Engineer: The target is the tRNA/rRNA methyltransferase SpoU type domain-containing protein from Magnoliopsida, and the binder is a nanobody.
Target sequence: MEKKVIESTIVVHNIAKRHNVGTMARSATAFGVTEVILVGRRDFNAFGSHGSTSHLCFRHFHSLNDARVYLKDKDFDICGVEITHDSLPVTQHPFTKSTAFLLGNEGTGLSAKECGICDFFVYIPQYGCGTASLNVTVAASIVLHHFGGPGTLRHATLCNYFRIEH
Starting nanobody, numbered sequentially along its chain: QVQLQESGGGLVQAGGSLRLSCAASGSISSHPAMTWYRQAPGKQREWVATMYSTGKLRYASSVEGRFTLSRDNAKNTVYLQMNSLKPEDTAVYYCNLNEYGEEYWGQGTQVTVSS

Computed backbone of the complex, before any changes:
């Protein structure tokens, strides 16, 4: 029997900002993501990423529900990244299997339809003063990093994740 | 201000059962997420199970099918029924309440499972 591999994935529902998607794909690749889920309109020009994403596949669905069916068939949890009345801090590592992360719009958060496909929610604890939200690509990198911590991804701490220190 | 009190821990033989209780008191503005975590000596704290405000339940894979969450609405108390206990379930079990990112923790209750 093949050993089960624990994976992470990002679900991209709002693809209007090409720069954010390209940077997000780079972060996803750096953290061992091999597939990114795109939902809605298909616009390859909006991604504009090259190089570090050469091992990254994009899978497209027309609706959030179709993406959910696909992910649940692969035995993924779907985790929304949002402060809700039920959300848990990502630092507590509430992950037990392959997880797809759905990040909310930087200005408006997760929509009701987006929340509807999630199995649970996490938030990123913030300790600074002020009300500025994190850039979506920064938020993606933080949650992917925490997912791969405490032994979730074997060898996920390879030098490729930490080589950019400048 | 919210206070949490765990109870029901103890020493039990492998294959046995225990029921943990977490009673919440103080100002609670909604049905927040109530979570059990556990920490074994020398290990990081791990998530065990969560009851969400809607009544939805999630369990860690290591306890699924053996542990069951339930709630007594009249007492603001969440229970963790632990069946078919194994030595690897030995840990301090903590109750946690999270309401819009504000966390409250109990002091923990020891569970020891002997072989």
């Amino acid at each position: 029997m093949e050993k089960k591999v624990i994976e992470s994935t990002i679900v991209v529902h709002n693809i209007a900002k090409r720069h954010n998607v390209g940077t997000m794909a780079r972060s996803a690749t750096a953290f061992g993501v091999t597939e990114v889920i795109l939902v809605g309109r298909r616009d390859f020009n909006a991604f504009g990423s090259h190089g570090s994403t050469s091992h990254l596949c994009f899978r497209h669905f027309h609706s959030l529900n179709d993406a959910r069916v696909y992910l649940k068939d692969k035995d993924f949890d779907i985790c929304g990244v949002e402060i809700t009345h039920d959300s848990l801090p990502v630092t507590q590592h509430p992950f037990t299997k392959s997880t797809a992360f759905l990040l909310g719009n930087e200005g408006t958060g997760l929509s009701a339809k987006e929340c509807g496909i999630c199995d649970f929610f996490v938030y990123i604890p913030q300790y600074g003063c002020g009300t500025a939200s994190l850039n979506v690509t920064v938020a993606a990198s933080i949650v992917l990093h925490h997912f791969g911590g405490p032994g979730t991804l074997r060898h996920a701490t390879l030098c490729n994740y930490f080589r950019i220190e400048h | 201000q919210v206070q949490l009190q765990e109870s029901g821990g103890g020493l039990v033989q492998a294959g046995g059962s225990l029921r943990l209780s977490c009673a919440a008191s103080g100002s609670i503005s909604s049905h927040p997420a109530m979570t059990w975590y556990r920490q074994a000596p020398g290990k990081q704290r791990e998530w065990v199970a969560t009851m969400y405000s809607t009544g939805k339940l999630r369990y860690a894979s290591s306890v699924e099918g053996r542990f069951t969450l339930s709630r007594d609405n009249a007492k603001n108390t969440v229970y963790l029924q632990m069946n078919s206990l194994k030595p690897e379930d030995t840990a301090v079990y903590y109750c946690n309440l999270n309401e819009y990112g504000e966390e409250y923790w109990g002091q923990g209750t020891q569970v020891t499972v002997s072989s």
The structures are computed models, and whether a mutation strengthens, weakens or preserves binding is likewise judged by computation, not by measurement.

Engineer: The starting nanobody is the current lead. What happens with Tyr52 to His, in CDR2?

Analyst: It ranks far lower than the current lead, so Tyr52 stays. In the lead, the Tyr52 ring lies against the target's Asp86. With His there, the model no longer settles on a reliable placement for the nanobody, so there are no new contacts to read. A likely factor is size: His is also a ring, but a smaller one, with less surface to offer.

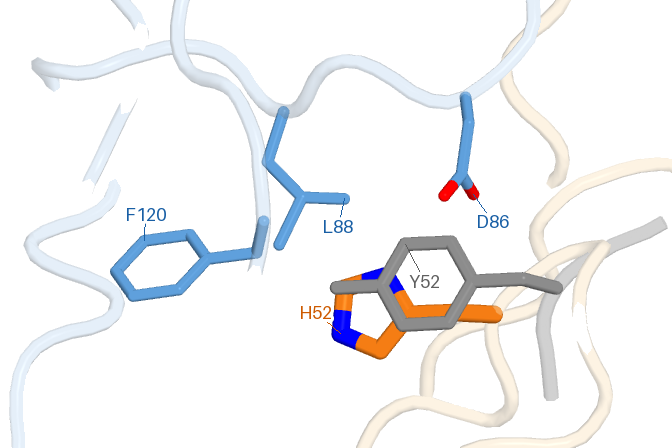
Close-up of Tyr52 to His, with the old side chain gray, the new one orange and the target's Asp86, Leu88 and Phe120 blue. Dashes in these pictures mark polar contacts in a single prediction; the text follows the consensus of the predictions, so the two can differ.

Engineer: Next door in CDR2, how does Ser53 to Leu do?

Analyst: This mutation is computed to be strongly unfavorable, and the lead is unchanged. Ser53 is a small polar residue that hydrogen-bonds to the target's His85 and Asp86, and its backbone makes a further hydrogen bond to Asp86. The Leu mutant has no dependable predicted pose. Leu is bulkier and its side chain cannot hydrogen-bond, so it probably suits this polar spot poorly on both counts.

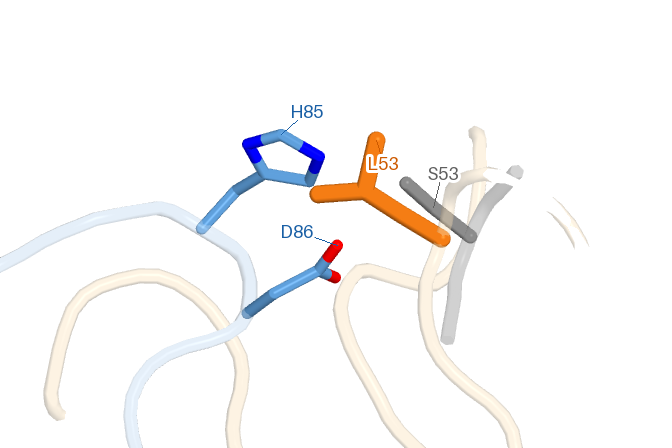
Close-up of Ser53 to Leu, the mutant laid onto the earlier design's pose, with the target's His85 and Asp86.

Engineer: Then what about a polar replacement at the same place, Ser53 to Asn?

Analyst: It also underperforms in silico by a wide margin, and Ser53 is kept. The contacts at stake are the same hydrogen bonds to the target's His85 and Asp86, and again the predicted complex is too uncertain to interpret. Asn can hydrogen-bond, so polarity alone does not seem to be enough. What Asn shares with Leu is greater size than Ser, which hints that room is tight here.

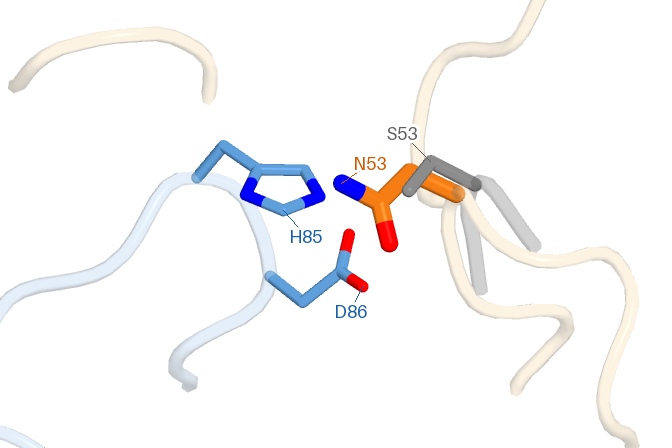
Close-up of Ser53 to Asn, the mutant laid onto the earlier design's pose, with the target's His85 and Asp86.

Engineer: Moving to CDR3, what does Tyr100 to Trp do?

Analyst: It ranks higher, and the Trp100 mutant becomes the current lead. Tyr100 rests against the target's Thr84 and His85. Trp100 keeps both of those contacts, and the model now also shows hydrogen bonds between its backbone and the backbones of the same two residues. The larger aromatic surface may help hold the loop against this stretch of the target, though that is an inference.

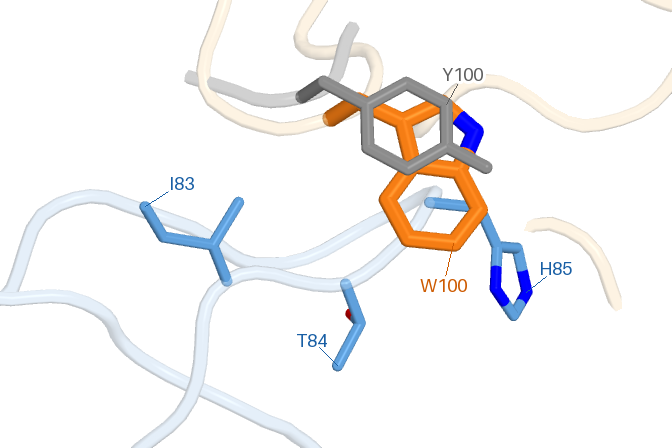
Close-up of Tyr100 to Trp, with the target's Ile83, Thr84 and His85.

Engineer: With Trp100 in place, how does His31 to Thr in CDR1 compare?

Analyst: It ranks about level with the current lead, so it is not carried forward and His31 remains. His31 has only marginal contact with the target's His85 and Asp86, and Thr31 grazes His85 alone. A side chain that contributes so little can probably be exchanged for a smaller one at little predicted cost.

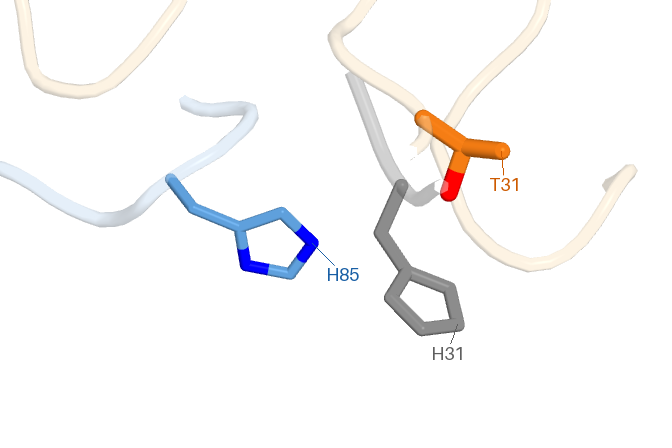
Close-up of His31 to Thr, with the target's His85.

Engineer: Here two CDR1 mutations come together: Ala33 to Asn and Thr35 to Phe. What is the result?

Analyst: The double mutant ranks far lower, and neither change is kept. Ala33 is a small residue seated against the target's Asp86, while Thr35 makes slight contact with the target's Leu88. Once both are replaced, the model cannot place the nanobody with any certainty. Both new side chains are larger, so crowding is a plausible cause, but the pair cannot show which one does the damage.

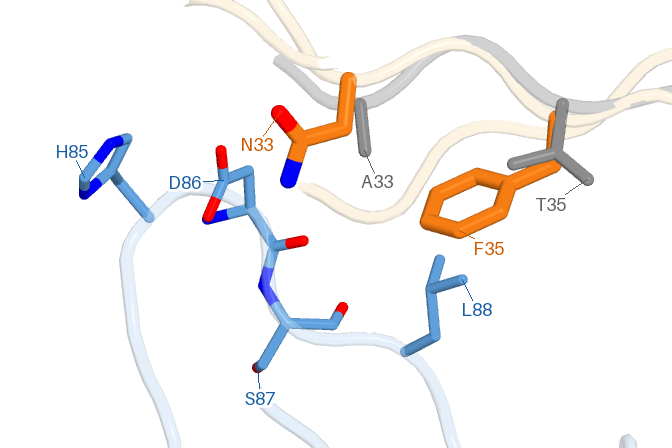
Close-up of Ala33 to Asn and Thr35 to Phe, the mutant laid onto the earlier design's pose, with the target's His85, Asp86, Ser87 and Leu88.

Engineer: Tyr59 lies towards the end of CDR2. What does Tyr59 to Arg do?

Analyst: It is expected to reduce affinity sharply, so Tyr59 stays. That is a large effect for a residue whose only target contact is a light touch on Thr96. The Arg mutant yields no trustworthy pose, so the contacts themselves do not explain the drop. Arg does put a positive charge where there was a neutral ring, and that charge may be what is poorly tolerated.

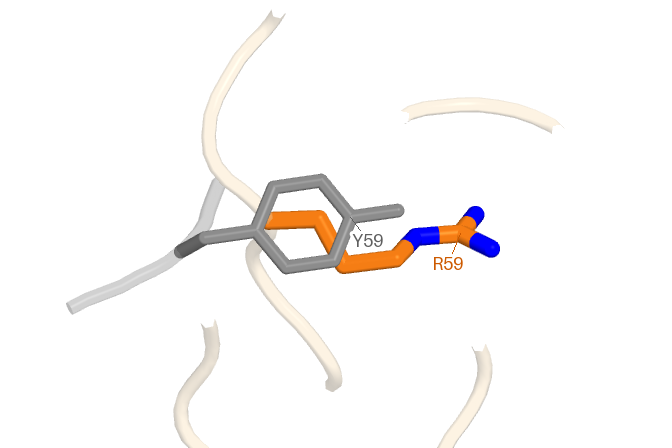
Close-up of Tyr59 to Arg, where no target residue is close enough to be drawn.

Engineer: Tyr52 to His failed on the starting nanobody. Does the same mutation fare differently now that Trp100 is present?

Analyst: No, it again ranks far below the current lead, and Tyr52 is retained. In this lead, Tyr52 lies against the target's Phe120 as well as Asp86, so it has more to lose. The His mutant once more leaves the modelled binding mode unresolved. The smaller, more polar His ring is probably a weaker partner for Phe120.

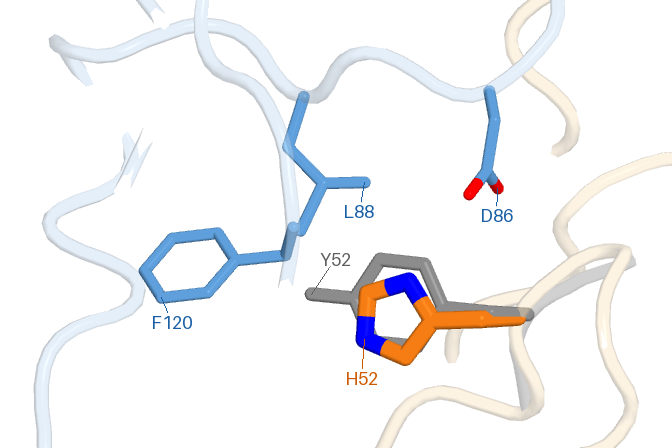
Close-up of Tyr52 to His in the Trp100 background, with the target's Asp86, Leu88 and Phe120.

Engineer: What about two conservative changes in CDR2, Tyr52 to Phe with Arg58 to Lys?

Analyst: Together they are computed to be strongly unfavorable, and both original residues stay. Tyr52 contacts the target's Asp86 and Phe120. Arg58 forms a salt bridge with the target's Asp77, hydrogen-bonds to the backbone of Pro94 and lies against Phe120. The double mutant gives no clear pose. Phe keeps the ring but loses the hydroxyl, and Lys keeps the charge but loses Arg's broad, flat end group. Either loss could matter, and this pair does not separate them.

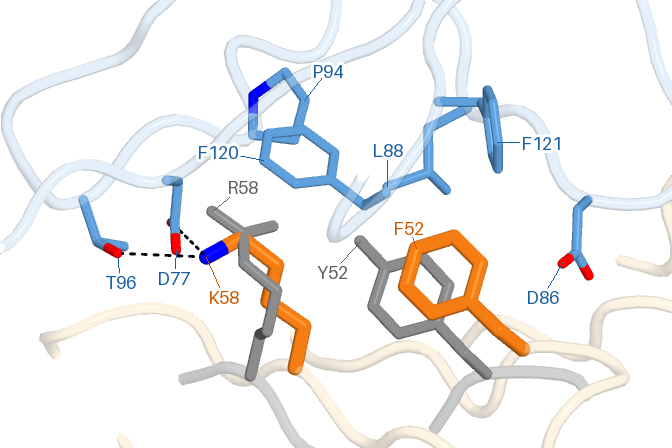
Close-up of Arg58 to Lys and Tyr52 to Phe, with the target's Asp77, Asp86, Leu88, Pro94, Thr96, Phe120 and Phe121.

Engineer: Back in CDR3, how is Gly101 to Ala judged?

Analyst: It underperforms in silico by a large margin, so Gly101 is kept. The backbone of Gly101 hydrogen-bonds to the target's Tyr123. Ala adds only a methyl group, yet the model loses its grip on where the nanobody sits. There may simply be no space for a side chain at this point in the loop.

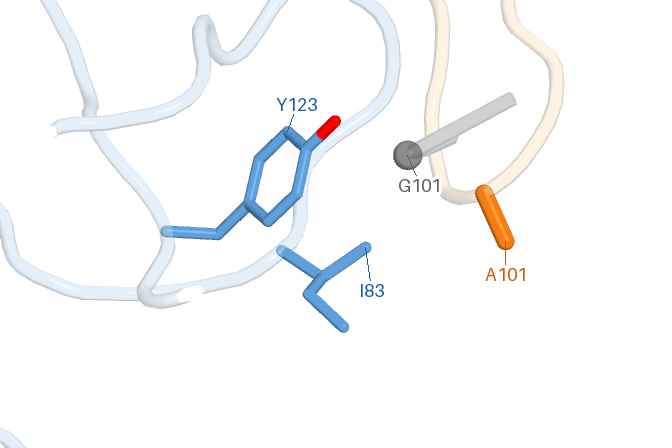
Close-up of Gly101 to Ala, the mutant laid onto the earlier design's pose, with the target's Ile83 and Tyr123.

Engineer: Now a pair from two different loops: Thr54 to Ser in CDR2 and Glu102 to Arg in CDR3. What do they do?

Analyst: The pair outperforms the current lead in silico, and both mutations are carried forward. The contacts do not explain it: neither position has a lasting contact with the target, before or after. Thr to Ser is a small trim, while Glu to Arg reverses a charge, so an indirect effect is possible. Since the two arrive together, the gain cannot be assigned to either.

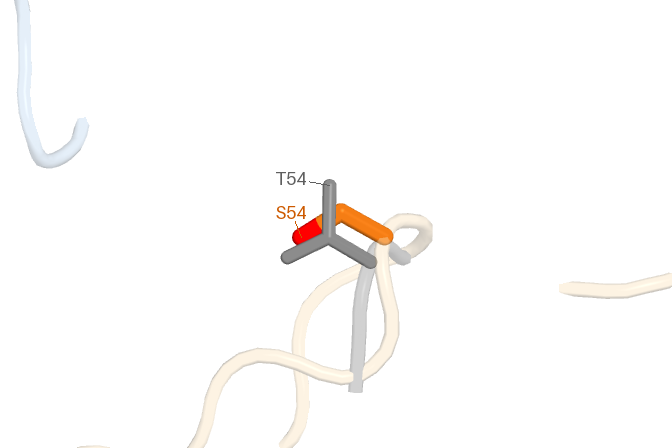
Close-up of Thr54 to Ser, where no target residue is close enough to be drawn.

Engineer: On that new lead, what happens with Tyr52 to Phe plus Gly101 to Phe?

Analyst: This double mutant ranks far lower and is dropped. Here a pose does emerge. Phe52 still meets the target's Asp86 and Phe120 and adds Leu88. Phe101 keeps the backbone hydrogen bond to the target's Tyr123 and also lies against that residue. The nanobody's Trp105 gains contact with the target's Gln92. Against that, Asn98 loses its hydrogen bond to Tyr123, and Trp100 loses its backbone bond to Thr84. A bulky ring at 101 may disturb the rest of CDR3, although the share due to Phe52 remains unknown.

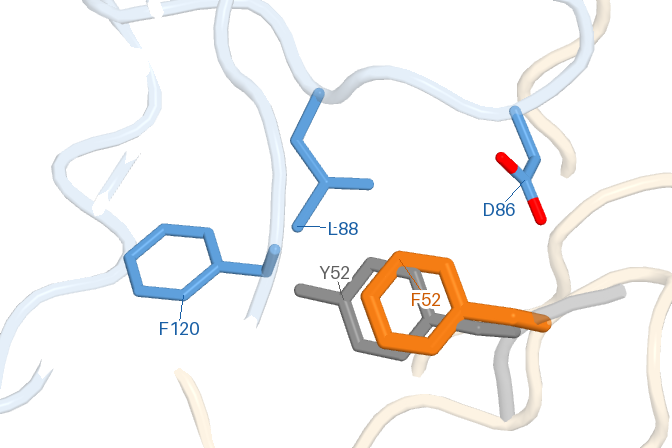
Close-up of Tyr52 to Phe, with the target's Asp86, Leu88 and Phe120.

Engineer: How much depends on the aromatic residue at 100? What does Trp100 to Glu do?

Analyst: It is expected to reduce affinity greatly, and Trp100 stays. In the lead, Trp100 covers the target's Ile83, Thr84 and His85 and shares backbone hydrogen bonds with the last two. Glu100 gives all of that up for faint contacts with the target's Asn65 and Lys113, and the nanobody's Thr50 also loses its place against Leu88. A small, negatively charged side chain cannot replace the broad aromatic surface, which is the likeliest reason for the fall.

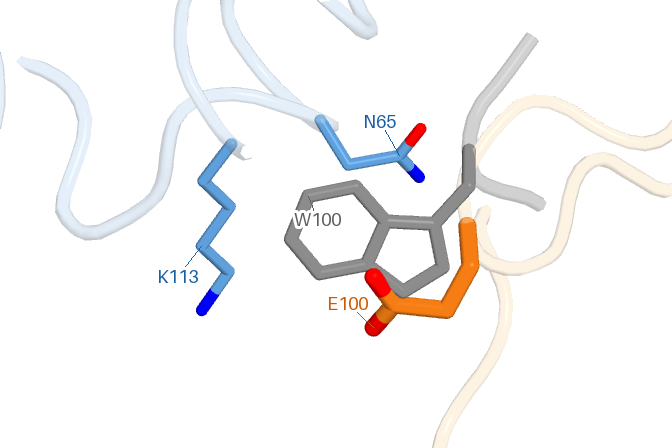
Close-up of Trp100 to Glu, the old nanobody laid onto the new pose, with the target's Asn65 and Lys113.

Engineer: Consider Thr35 to Ser in CDR1 together with Thr50 to Pro in CDR2. Where does that land?

Analyst: Far below the current lead, so both Thr residues remain. Each is near the target's Leu88: Thr50 rests against it, and Thr35 touches it lightly. The double mutant has no well-defined pose. Pro is rigid and may distort the strand or loop around it, whereas Ser is a mild change from Thr, but the effects were not separated.

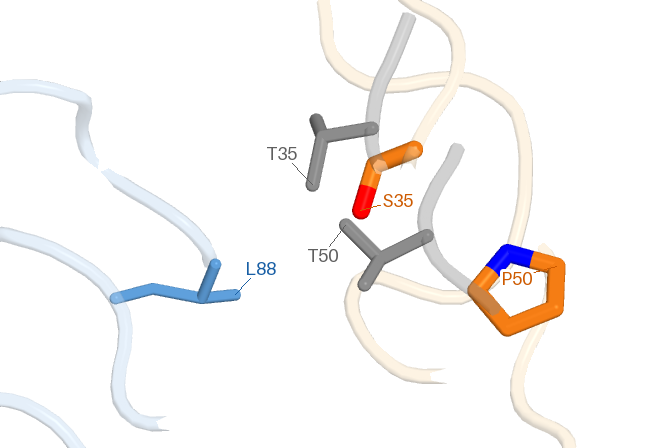
Close-up of Thr50 to Pro and Thr35 to Ser, with the target's Leu88.

Engineer: In CDR1, what does Pro32 to Gly do?

Analyst: It ranks higher, and Gly32 joins the current lead. Pro32 has no lasting contact with the target, while Gly32 comes into slight contact with His85 and Asp86. Those touches are too weak to account for the gain with certainty. Removing the side chain may let this part of the loop sit closer to the target.

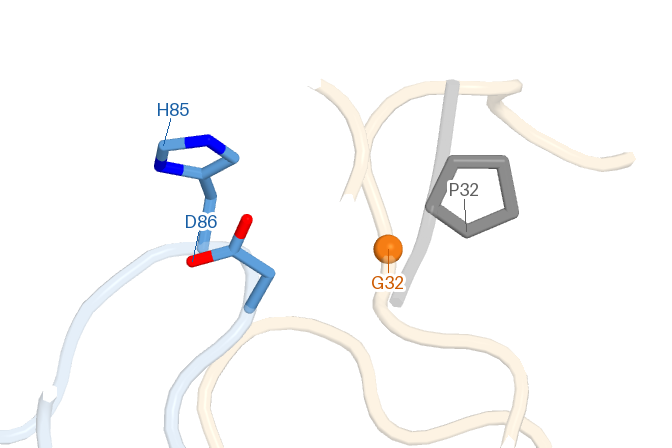
Close-up of Pro32 to Gly, with the target's His85 and Asp86.

Engineer: Arg was poor at position 59. How does Tyr59 to Leu compare?

Analyst: It is predicted to be roughly neutral, so it is not adopted and Tyr59 stays. Leu59 makes the same light contact with the target's Thr96 as Tyr59 does. An aromatic ring therefore does not seem essential here. Seen beside the Arg result, an uncharged side chain appears to be what matters.

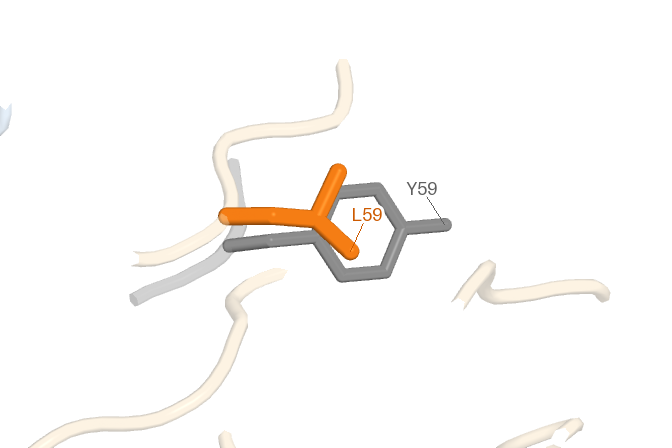
Close-up of Tyr59 to Leu, where no target residue is close enough to be drawn.

Engineer: And if the new glycine is replaced by something larger, Gly32 to Leu?

Analyst: That mutant is computed to be strongly unfavorable, and Gly32 is kept. Leu32 only grazes the target's Asp86, the slight contact with His85 disappears, and the nanobody's Trp100 loses its backbone hydrogen bond to His85. Leu's bulk probably pushes against a tight part of the interface.

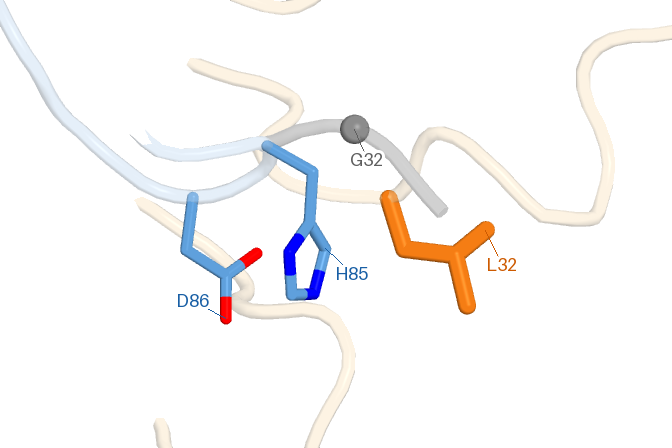
Close-up of Gly32 to Leu, with the target's His85 and Asp86.

Engineer: Which design is the best overall, then?

Analyst: The lead carrying Pro32 to Gly, Thr54 to Ser, Tyr100 to Trp and Glu102 to Arg. It ranks far higher than the starting nanobody, though whether it truly binds is unknown.
Final nanobody: QVQLQESGGGLVQAGGSLRLSCAASGSISSHGAMTWYRQAPGKQREWVATMYSSGKLRYASSVEGRFTLSRDNAKNTVYLQMNSLKPEDTAVYYCNLNEWGREYWGQGTQVTVSS

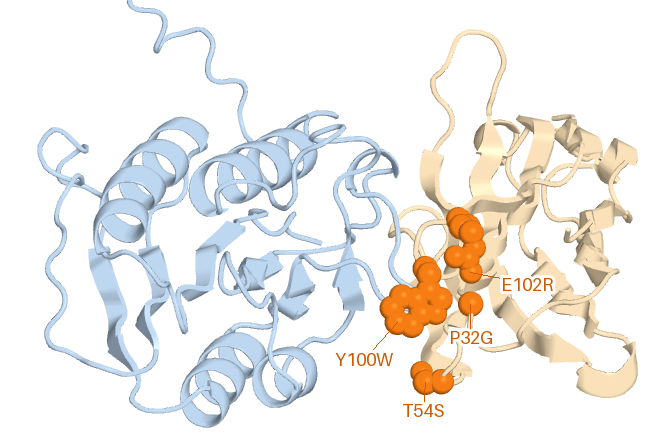
The whole final complex, with the target pale blue, the nanobody pale orange and the side chains that differ from the start shown as orange spheres.

Engineer: What does this target want from a binder?

Analyst: The predictions favor a nanobody that fits closely around the target's loop from Ile83 to Leu88 and also reaches Asp77, Pro94, Thr96, Asp119, Phe120 and Tyr123.

In CDR3, position 100 favors a large aromatic: Trp ranks above Tyr, and Glu is far worse. Position 101 favors Gly. Ala alone is strongly unfavorable, and Phe fares badly too, though only alongside a change at 52.

In CDR2, position 53 favors small, polar Ser over Leu or Asn. Tyr is the best residue seen at 52. His fails twice, while Phe has been tried only in pairs, so its own effect is uncertain. Arg58 suits the acidic Asp77, but its one replacement, Lys, also came in a pair. Lys56 pairs with the acidic Asp119 in the final model and was never varied. Position 59 accepts Tyr or Leu, and a positive charge there is best avoided.

In CDR1, position 32 favors Gly, with bulky Leu to be avoided, and position 31 tolerates Thr in place of His. Ala33, Thr35 and Thr50 are safest left alone, since the pairs that changed them rank far lower, even if the culprit in each is unclear.

Finally, Ser54 and Arg102 help as a pair without steady contact with the target, a reminder that contacts alone do not account for every predicted gain.